# Fitting an antibody Fv to an archaeal PadR domain

This site posed a problem of mixed chemistry. One part was a largely helical surface bearing tyrosines and small aliphatic side chains. The other was a pair of strands joined by a glycine-rich turn, where exposed backbone lay among glutamates and arginines. A binder had to cover nonpolar surface while compensating polar groups for the water they lost.

The target was an archaeal protein containing a transcription regulator PadR N-terminal domain, and the binder was an antibody Fv of 227 residues.

Target sequence: MVKNHLDLIILRLLKSKPRWGYEVNLEIRDRFKVYLSAGTLYPLLHSMEEKGYLQAVWEAEGGRGRKVYRITPRGEEFLTAGARAAEEFLRRIQYEAEIGPFQQKHV

Starting Fv: VH: QVQLVQSGAEVKKPGASVKVSCKASGYTFTSYRMNWVRQAPGQGLEWMGEIFPEIGIPYYDEKFQGRVTMTRDTSISTAYMELSRLRSDDTAVYYCARGQKKKKPTDDYWGQGTTVTVSS VL: DIQMTQSPSFLSASVGDRVTITCRASQSIVNFLAWYQQKPEKAPKRLIYKASNLDSGVPSRFSGSGSGTEFTLTISSLQPEDFATYYCQQLLDLPITFGQGTKLEIK

Folding the sequences together gives this model.
């Protein structure tokens, strides 16, 4: 099983507001210093749309359309579950590193 | 007032690369997409890709993916298109064209074209 | 990709004639369509944007109509300077695509 952290990042960005593909790429670059090609990003957005995690709505940009993505209720459920799982994984790793296998600290 | 001035004609051999420049003036360069369109002799118009100069991230037509690189230098308001591993069927006139701005359709502006000849 | 098909590919007409050029999209592009005129050894010049809006400085004999998948460019009274090749262009979705062109000759 391969975790797809990029899809969770995208859903988090779209939860805050609808964004077009360039905005998504800009935010990823600014926050994570990761430079995604269009050939990487747009197929992923398409796949997430097919899975029902986001939907696209066409907006006018003058005489040109642009695709604006928004998170769906199914995408919000996936984001919540994925974020919870990632948080628990990090807590387990940190807890084991700080306390050792025979000591436990729970809050 | 708005001008797009392209670099001069080029003659290349198969396997070489070419880099065409497009210098913009008379408008805010970073606020508009820049398109690259080519036209082979006697053929129609072919869209190659676009770049949004503010962020510098291009989108390429799949036909050119892996051979084309679109860049810009915002300090001199210039867009660039580089095509590598040239073939004889890359012989064409290459145009830059200013894309659309937000809500309002903008006036149409094209560069004068750059003839690239690839001969064996 | 959205395919744009023009008909006819070649058209011969007399000065004063009403000329109609048709463009068909492989899927709905709403009204995100432009028409271009190109004369030999010149860059294309946009005539129409958003299917039906006349660009500044374009003679009123030019008009555009249609939405969805079917579009027309009409020249109501053909003039000698209208001898050119005409292209439609969809601007809804990436990659942007052109029709194959219609060469208009004046008889």

All structures, and all judgments of stronger, weaker or unchanged binding, were computed rather than measured. Numbering ran sequentially along each chain, with binder residues marked VH or VL. Each candidate carried one replacement and was compared with the parent, the best design up to that point.

In the starting model, CDR-H2 lay against the helical surface, while CDR-H3 and the VL loops gathered around the turn and its strands.

## Y to M at VH position 59

The predicted call for Y to M at VH position 59 was little change in binding. In CDR-H2, the tyrosine had rested against target A38 and Y42, whereas methionine kept only Y42. A flexible nonpolar chain apparently served about as well as the ring, but it offered no advantage, so the parent was retained.

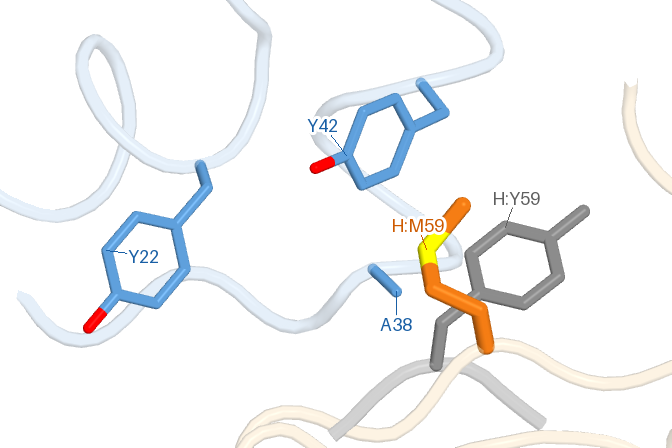
Y (gray) to M (orange) at VH position 59, with target Y22, A38 and Y42 in blue. Dashes in these pictures mark polar contacts in a single prediction; the text counts only contacts that most of the models share.

## K to S at VH position 101

According to the computation, K to S at VH position 101 appeared to compromise binding. This CDR-H3 lysine had only grazed target E61 and G62, and the serine candidate could not be placed reliably. Losing a positive charge near the glutamate may have mattered, though such light contacts did not establish a cause. Lysine stayed.

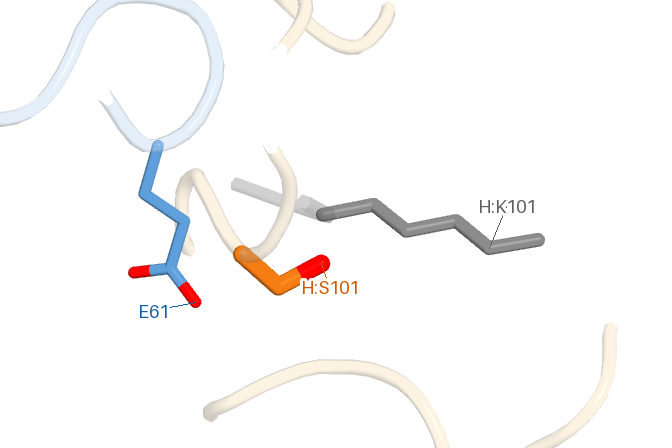
K to S at VH position 101, laid onto the parent's pose beside target E61.

## D to M at VL position 93

Our model suggested that D to M at VL position 93 hindered recognition of the target. The CDR-L3 aspartate had lain against target W58. Methionine might seem a natural partner for an indole ring, yet no dependable binding geometry emerged. Perhaps a short, polar side chain better suited this loop, and the replacement was dropped.

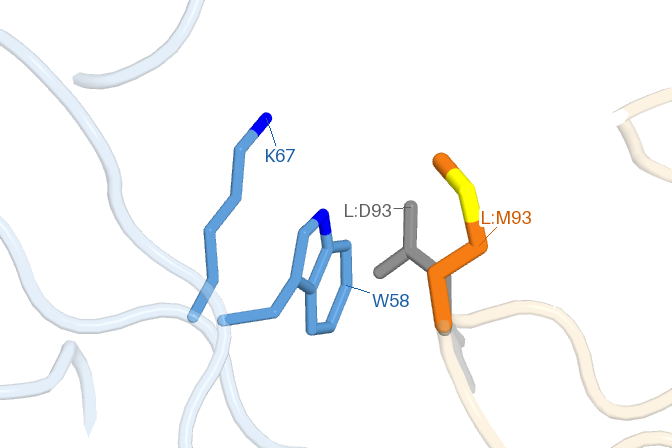
D to M at VL position 93, with target W58 and K67.

## K to R at VH position 102

The thing to know about K to R at VH position 102 was that it left the predicted interaction about the same. The lysine's backbone, in CDR-H3, had formed a hydrogen bond with the backbone of target G62. Arginine lacked that bond and brought its positive charge near target R66. Both differences looked unfavorable, so the contacts did not explain the tolerance. The parent stood.

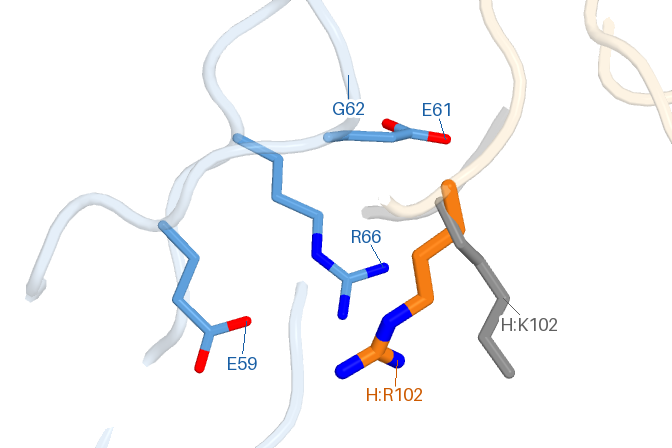
K to R at VH position 102, with target E59, E61, G62 and R66.

## I to L at VH position 57

For I to L at VH position 57, the prediction was essentially unchanged binding. Both isomers sat against target Y22 and N25 from CDR-H2. Moving the branch point preserved volume and nonpolar character, which probably accounted for the tie. Isoleucine remained in the parent.

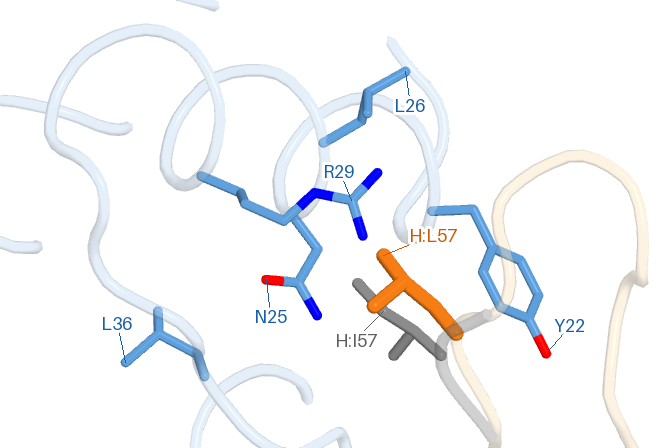
I to L at VH position 57, with target Y22, N25, L26, R29 and L36.

## R to Y at VH position 33

As computed, R to Y at VH position 33 appeared to impair binding. The CDR-H1 arginine had made a salt bridge with target E61 and leaned against target R64 despite their like charges. Tyrosine removed that repulsion but could not form the ion pair, and its complex was uncertain. The salt bridge seemed to outweigh the repulsion, and arginine was kept.

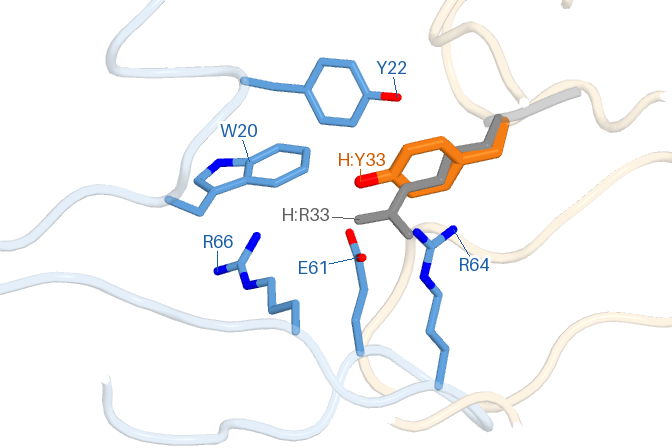
R to Y at VH position 33, with target W20, Y22, E61, R64 and R66.

## I to E at VL position 96

The model indicated that I to E at VL position 96 hindered recognition. This CDR-L3 isoleucine had just brushed target R64. Glutamate could in principle have paired with that arginine, but the candidate found no convincing placement. A carboxylate is costly to strip of water, and a nearby positive charge may not have repaid that cost. The parent was unchanged.

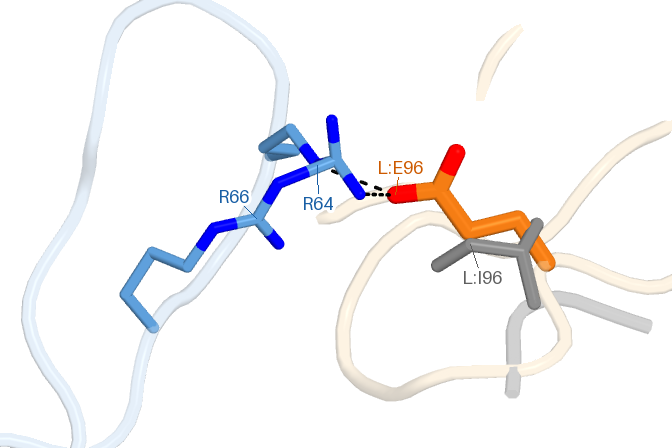
I to E at VL position 96, with target R64 and R66.

## I to W at VH position 57

The main point about I to W at VH position 57 was that it strengthened the predicted interaction. Tryptophan kept the isoleucine's contacts with target Y22 and N25 and spread onto target G21, S37, A38, L41 and Y42. It also formed a hydrogen bond to the backbone of target L36. Nearby, VH E54 gained a hydrogen bond to target Y22, while VH I55 lost touch with target L26.

Since leucine had changed little, the benefit plausibly came from the indole's broad face and its NH donor, which neither aliphatic residue possessed. This candidate became the parent.

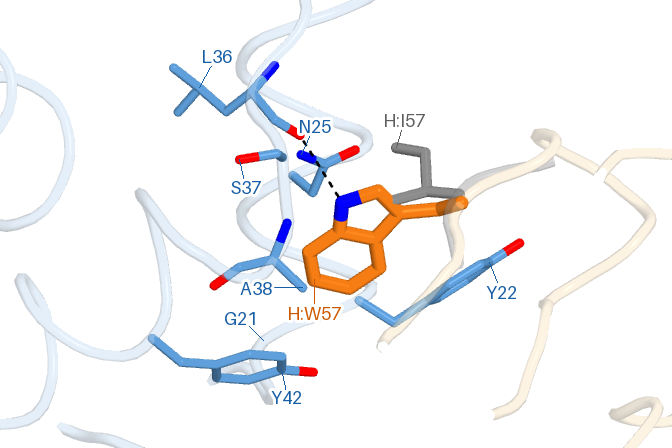
I to W at VH position 57, with target G21, Y22, N25, L36, S37, A38 and Y42.

## Q to E at VH position 100

The predicted call for Q to E at VH position 100 was enhanced binding. In the parent, this CDR-H3 glutamine had rested on target R64. Glutamate lay against target E61 and G62 instead, and VL I96 now made contact with target R64. The new acid formed no salt bridge, so a local resettling around the turn was a possible explanation, though an unproven one. The replacement was carried forward alongside VH W57.

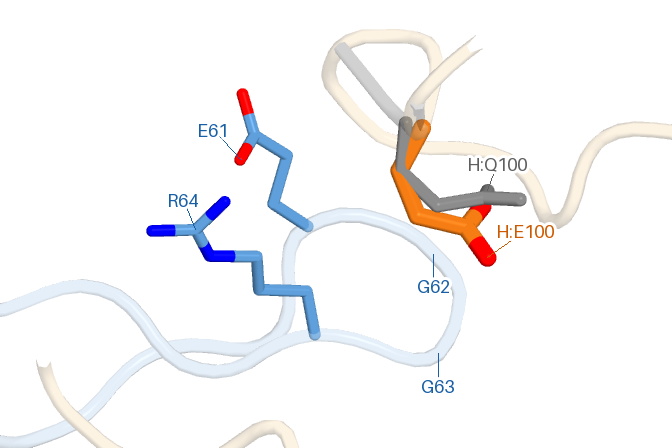
Q to E at VH position 100, with target E61, G62, G63 and R64.

## K to D at VH position 104

In the computation, K to D at VH position 104 appeared to compromise binding severely. The lysine had made only glancing contact with target G62, and the aspartate candidate had no trustworthy pose. Direct contacts did not explain so large a loss. Charge reversal may have disturbed CDR-H3 or repelled target E61. Lysine was retained.

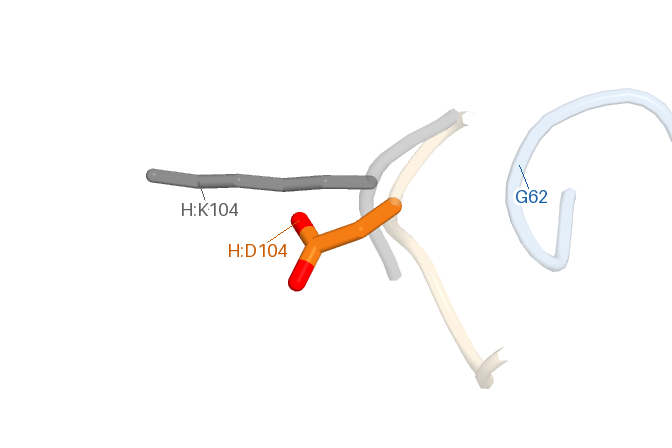
K to D at VH position 104, overlaid on the parent's pose near target G62.

## L to Q at VL position 91

Our model suggested that L to Q at VL position 91 greatly hindered recognition. The CDR-L3 leucine had pressed against target R64 while its backbone formed a hydrogen bond with that of target G65. With glutamine, the arrangement was unresolved. Arginine has a hydrocarbon stem beneath its charged tip, and leucine probably offered it a better surface than an amide could. The candidate was set aside.

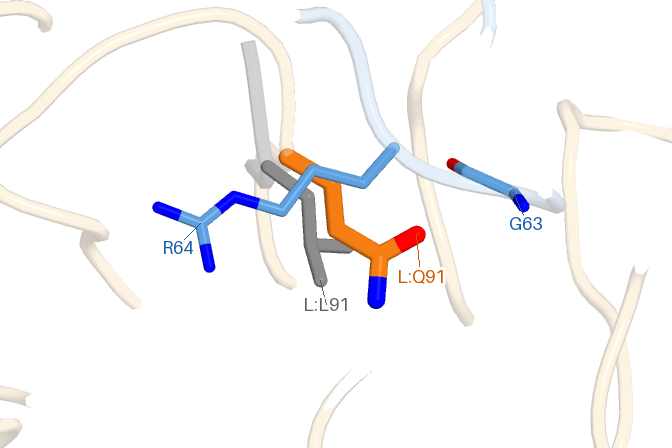
L to Q at VL position 91, with target G63 and R64.

## E to Y at VH position 50

The thing to know about E to Y at VH position 50 was that it sharply weakened the predicted interaction. This CDR-H2 glutamate had formed a salt bridge with target R64. The tyrosine candidate gave no reliable complex, plausibly because a bulky neutral ring deprived that arginine of its countercharge. Glutamate stayed.

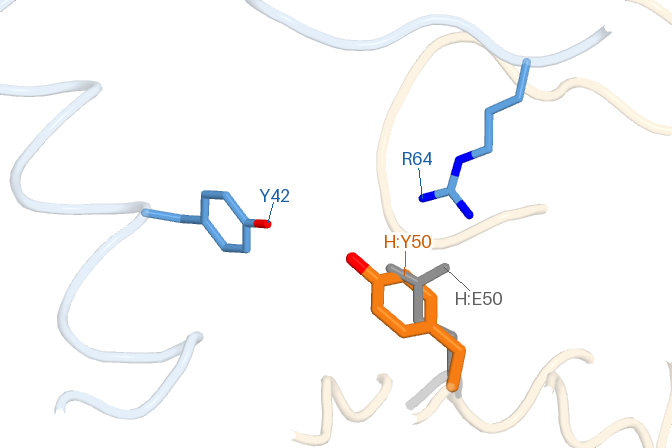
E to Y at VH position 50, laid onto the parent's pose with target Y42 and R64.

## F to Y at VL position 32

For F to Y at VL position 32, the prediction was much reduced binding. The CDR-L1 phenylalanine had covered target A60, G63, R64 and G65, where the glycines allowed a ring to approach the backbone closely. Tyrosine added only a hydroxyl, yet its placement was uncertain. That group may have lacked either room or a hydrogen-bond partner. The parent was kept.

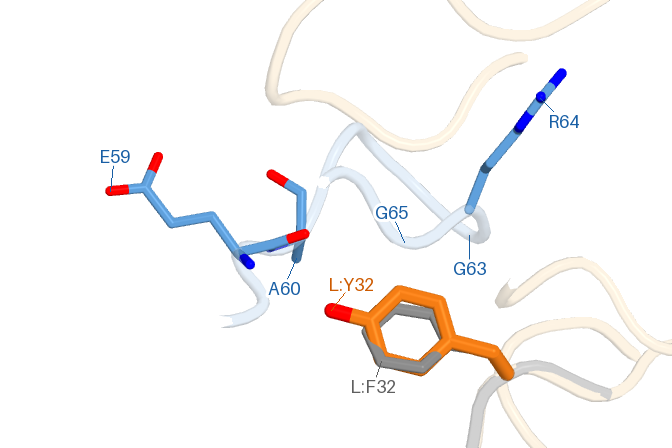
F to Y at VL position 32, overlaid on the parent's pose with target E59, A60, G63, R64 and G65.

## L to Y at VL position 94

According to the computation, L to Y at VL position 94 appeared to boost binding. Both side chains reached from CDR-L3 to target Y42, so no new partner explained the gain. An aromatic ring may simply have fitted that tyrosine better than a branched aliphatic group. This candidate, which also carried VH W57 and VH E100, became the parent.

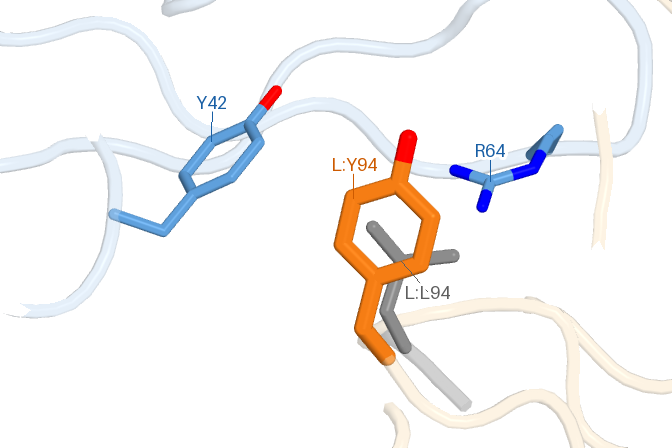
L to Y at VL position 94, with target Y42 and R64.

## F to R at VL position 32

The model indicated that F to R at VL position 32 strongly hindered recognition. Phenylalanine had lain across target A60, G63, R64 and G65, and no credible pose emerged with arginine. The replacement removed a nonpolar ring and introduced positive charge near target R64 and R66, either of which could have hurt. It was not adopted.

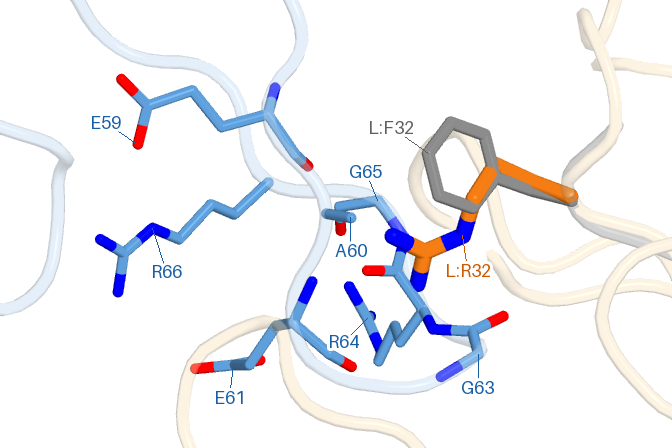
F to R at VL position 32, laid onto the parent's pose with target E59, A60, E61 and G63 through R66.

## D to F at VL position 93

The main point about D to F at VL position 93 was that it greatly weakened the modelled interaction. Aspartate had contacted target W58, but the phenylalanine candidate could not be positioned with confidence. Taken with the methionine result, this suggested that larger nonpolar residues suited the position poorly, even beside a tryptophan. Aspartate remained.

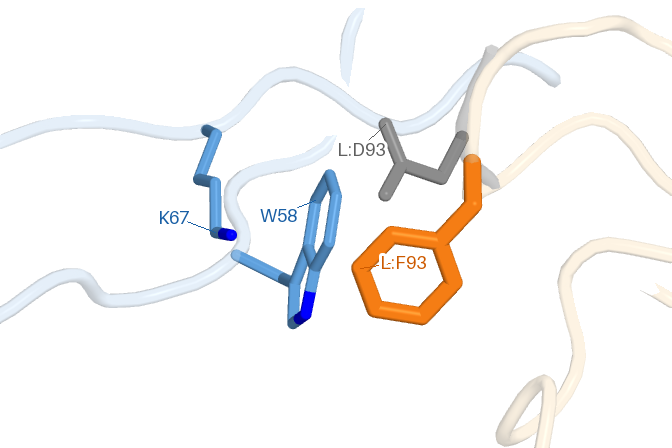
D to F at VL position 93, overlaid on the parent's pose with target W58 and K67.

## F to L at VL position 32

The predicted call for F to L at VL position 32 was a large reduction in binding. Leucine preserved nonpolar character, but the ring's contacts along the target's turn gave way to an uncertain complex. With tyrosine and arginine also faring badly, the position seemed to require a flat, nonpolar face of about phenylalanine's size. The parent stood.

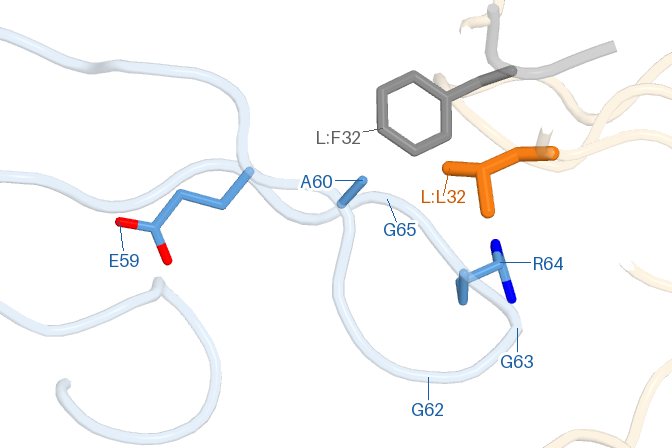
F to L at VL position 32, with target E59, A60 and G62 through G65.

## E to R at VH position 50

As computed, E to R at VH position 50 appeared to compromise binding severely. It exchanged the salt-bridge partner of target R64 for a like charge, and no dependable geometry resulted. Both neutral tyrosine and positive arginine caused large losses, pointing to a need for the acid, although their greater bulk could also have contributed. Glutamate was kept.

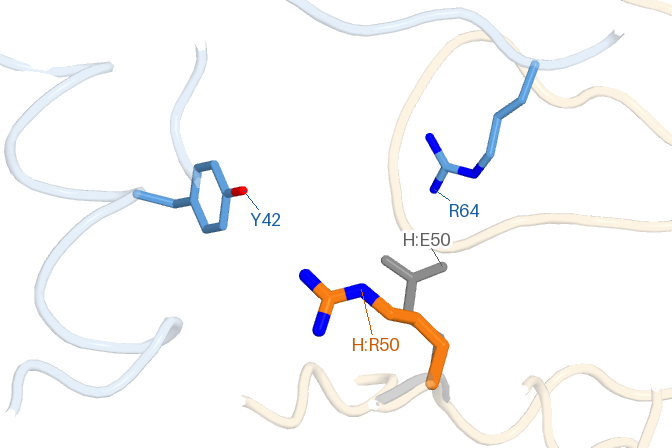
E to R at VH position 50, laid onto the parent's pose with target Y42 and R64.

## The resulting design

The best design combined I to W at VH position 57, Q to E at VH position 100 and L to Y at VL position 94. It ranked far above the start in predicted binding, and its interface was modelled with moderate confidence.

Final Fv: VH: QVQLVQSGAEVKKPGASVKVSCKASGYTFTSYRMNWVRQAPGQGLEWMGEIFPEIGWPYYDEKFQGRVTMTRDTSISTAYMELSRLRSDDTAVYYCARGEKKKKPTDDYWGQGTTVTVSS VL: DIQMTQSPSFLSASVGDRVTITCRASQSIVNFLAWYQQKPEKAPKRLIYKASNLDSGVPSRFSGSGSGTEFTLTISSLQPEDFATYYCQQLLDYPITFGQGTKLEIK

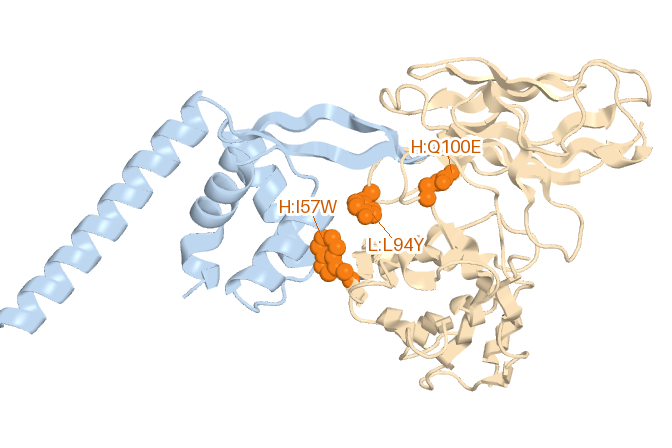
The whole final complex, with the target pale blue, the binder pale orange, and VH W57, VH E100 and VL Y94 as orange spheres.

## What this target wanted from a binder

On the helical surface, the predictions favored broad aromatic coverage. VH W57 spanned target Y22 and Y42 while bonding to the backbone of target L36, and VL Y94 also met target Y42. VH F52 and VH I55 supplied neighboring contacts but were never varied. VH position 59 accepted methionine as well as tyrosine.

At the turn, the predictions favored paired charges and close fit: VH E50 opposite target R64, VH R33 opposite target E61, nonpolar VL L91 and VL I96 against target R64, and the plain ring of VL F32 over the glycines. Glutamate was preferred to glutamine at VH position 100, where it bonded to the backbone of target G63 in the final model. Lysine was favored at VH positions 101 and 104, the former eventually reaching target Y22 and E61, while VH position 102 tolerated arginine.

The predictions argued against breaking either salt bridge, putting polar residues at VL positions 91 or 96, altering the ring at VL position 32, or giving VL position 93 a large nonpolar side chain. They also cautioned against treating lightly contacting residues as free to change, since charge reversal at VH position 104 caused a large predicted loss from a position that scarcely met the target.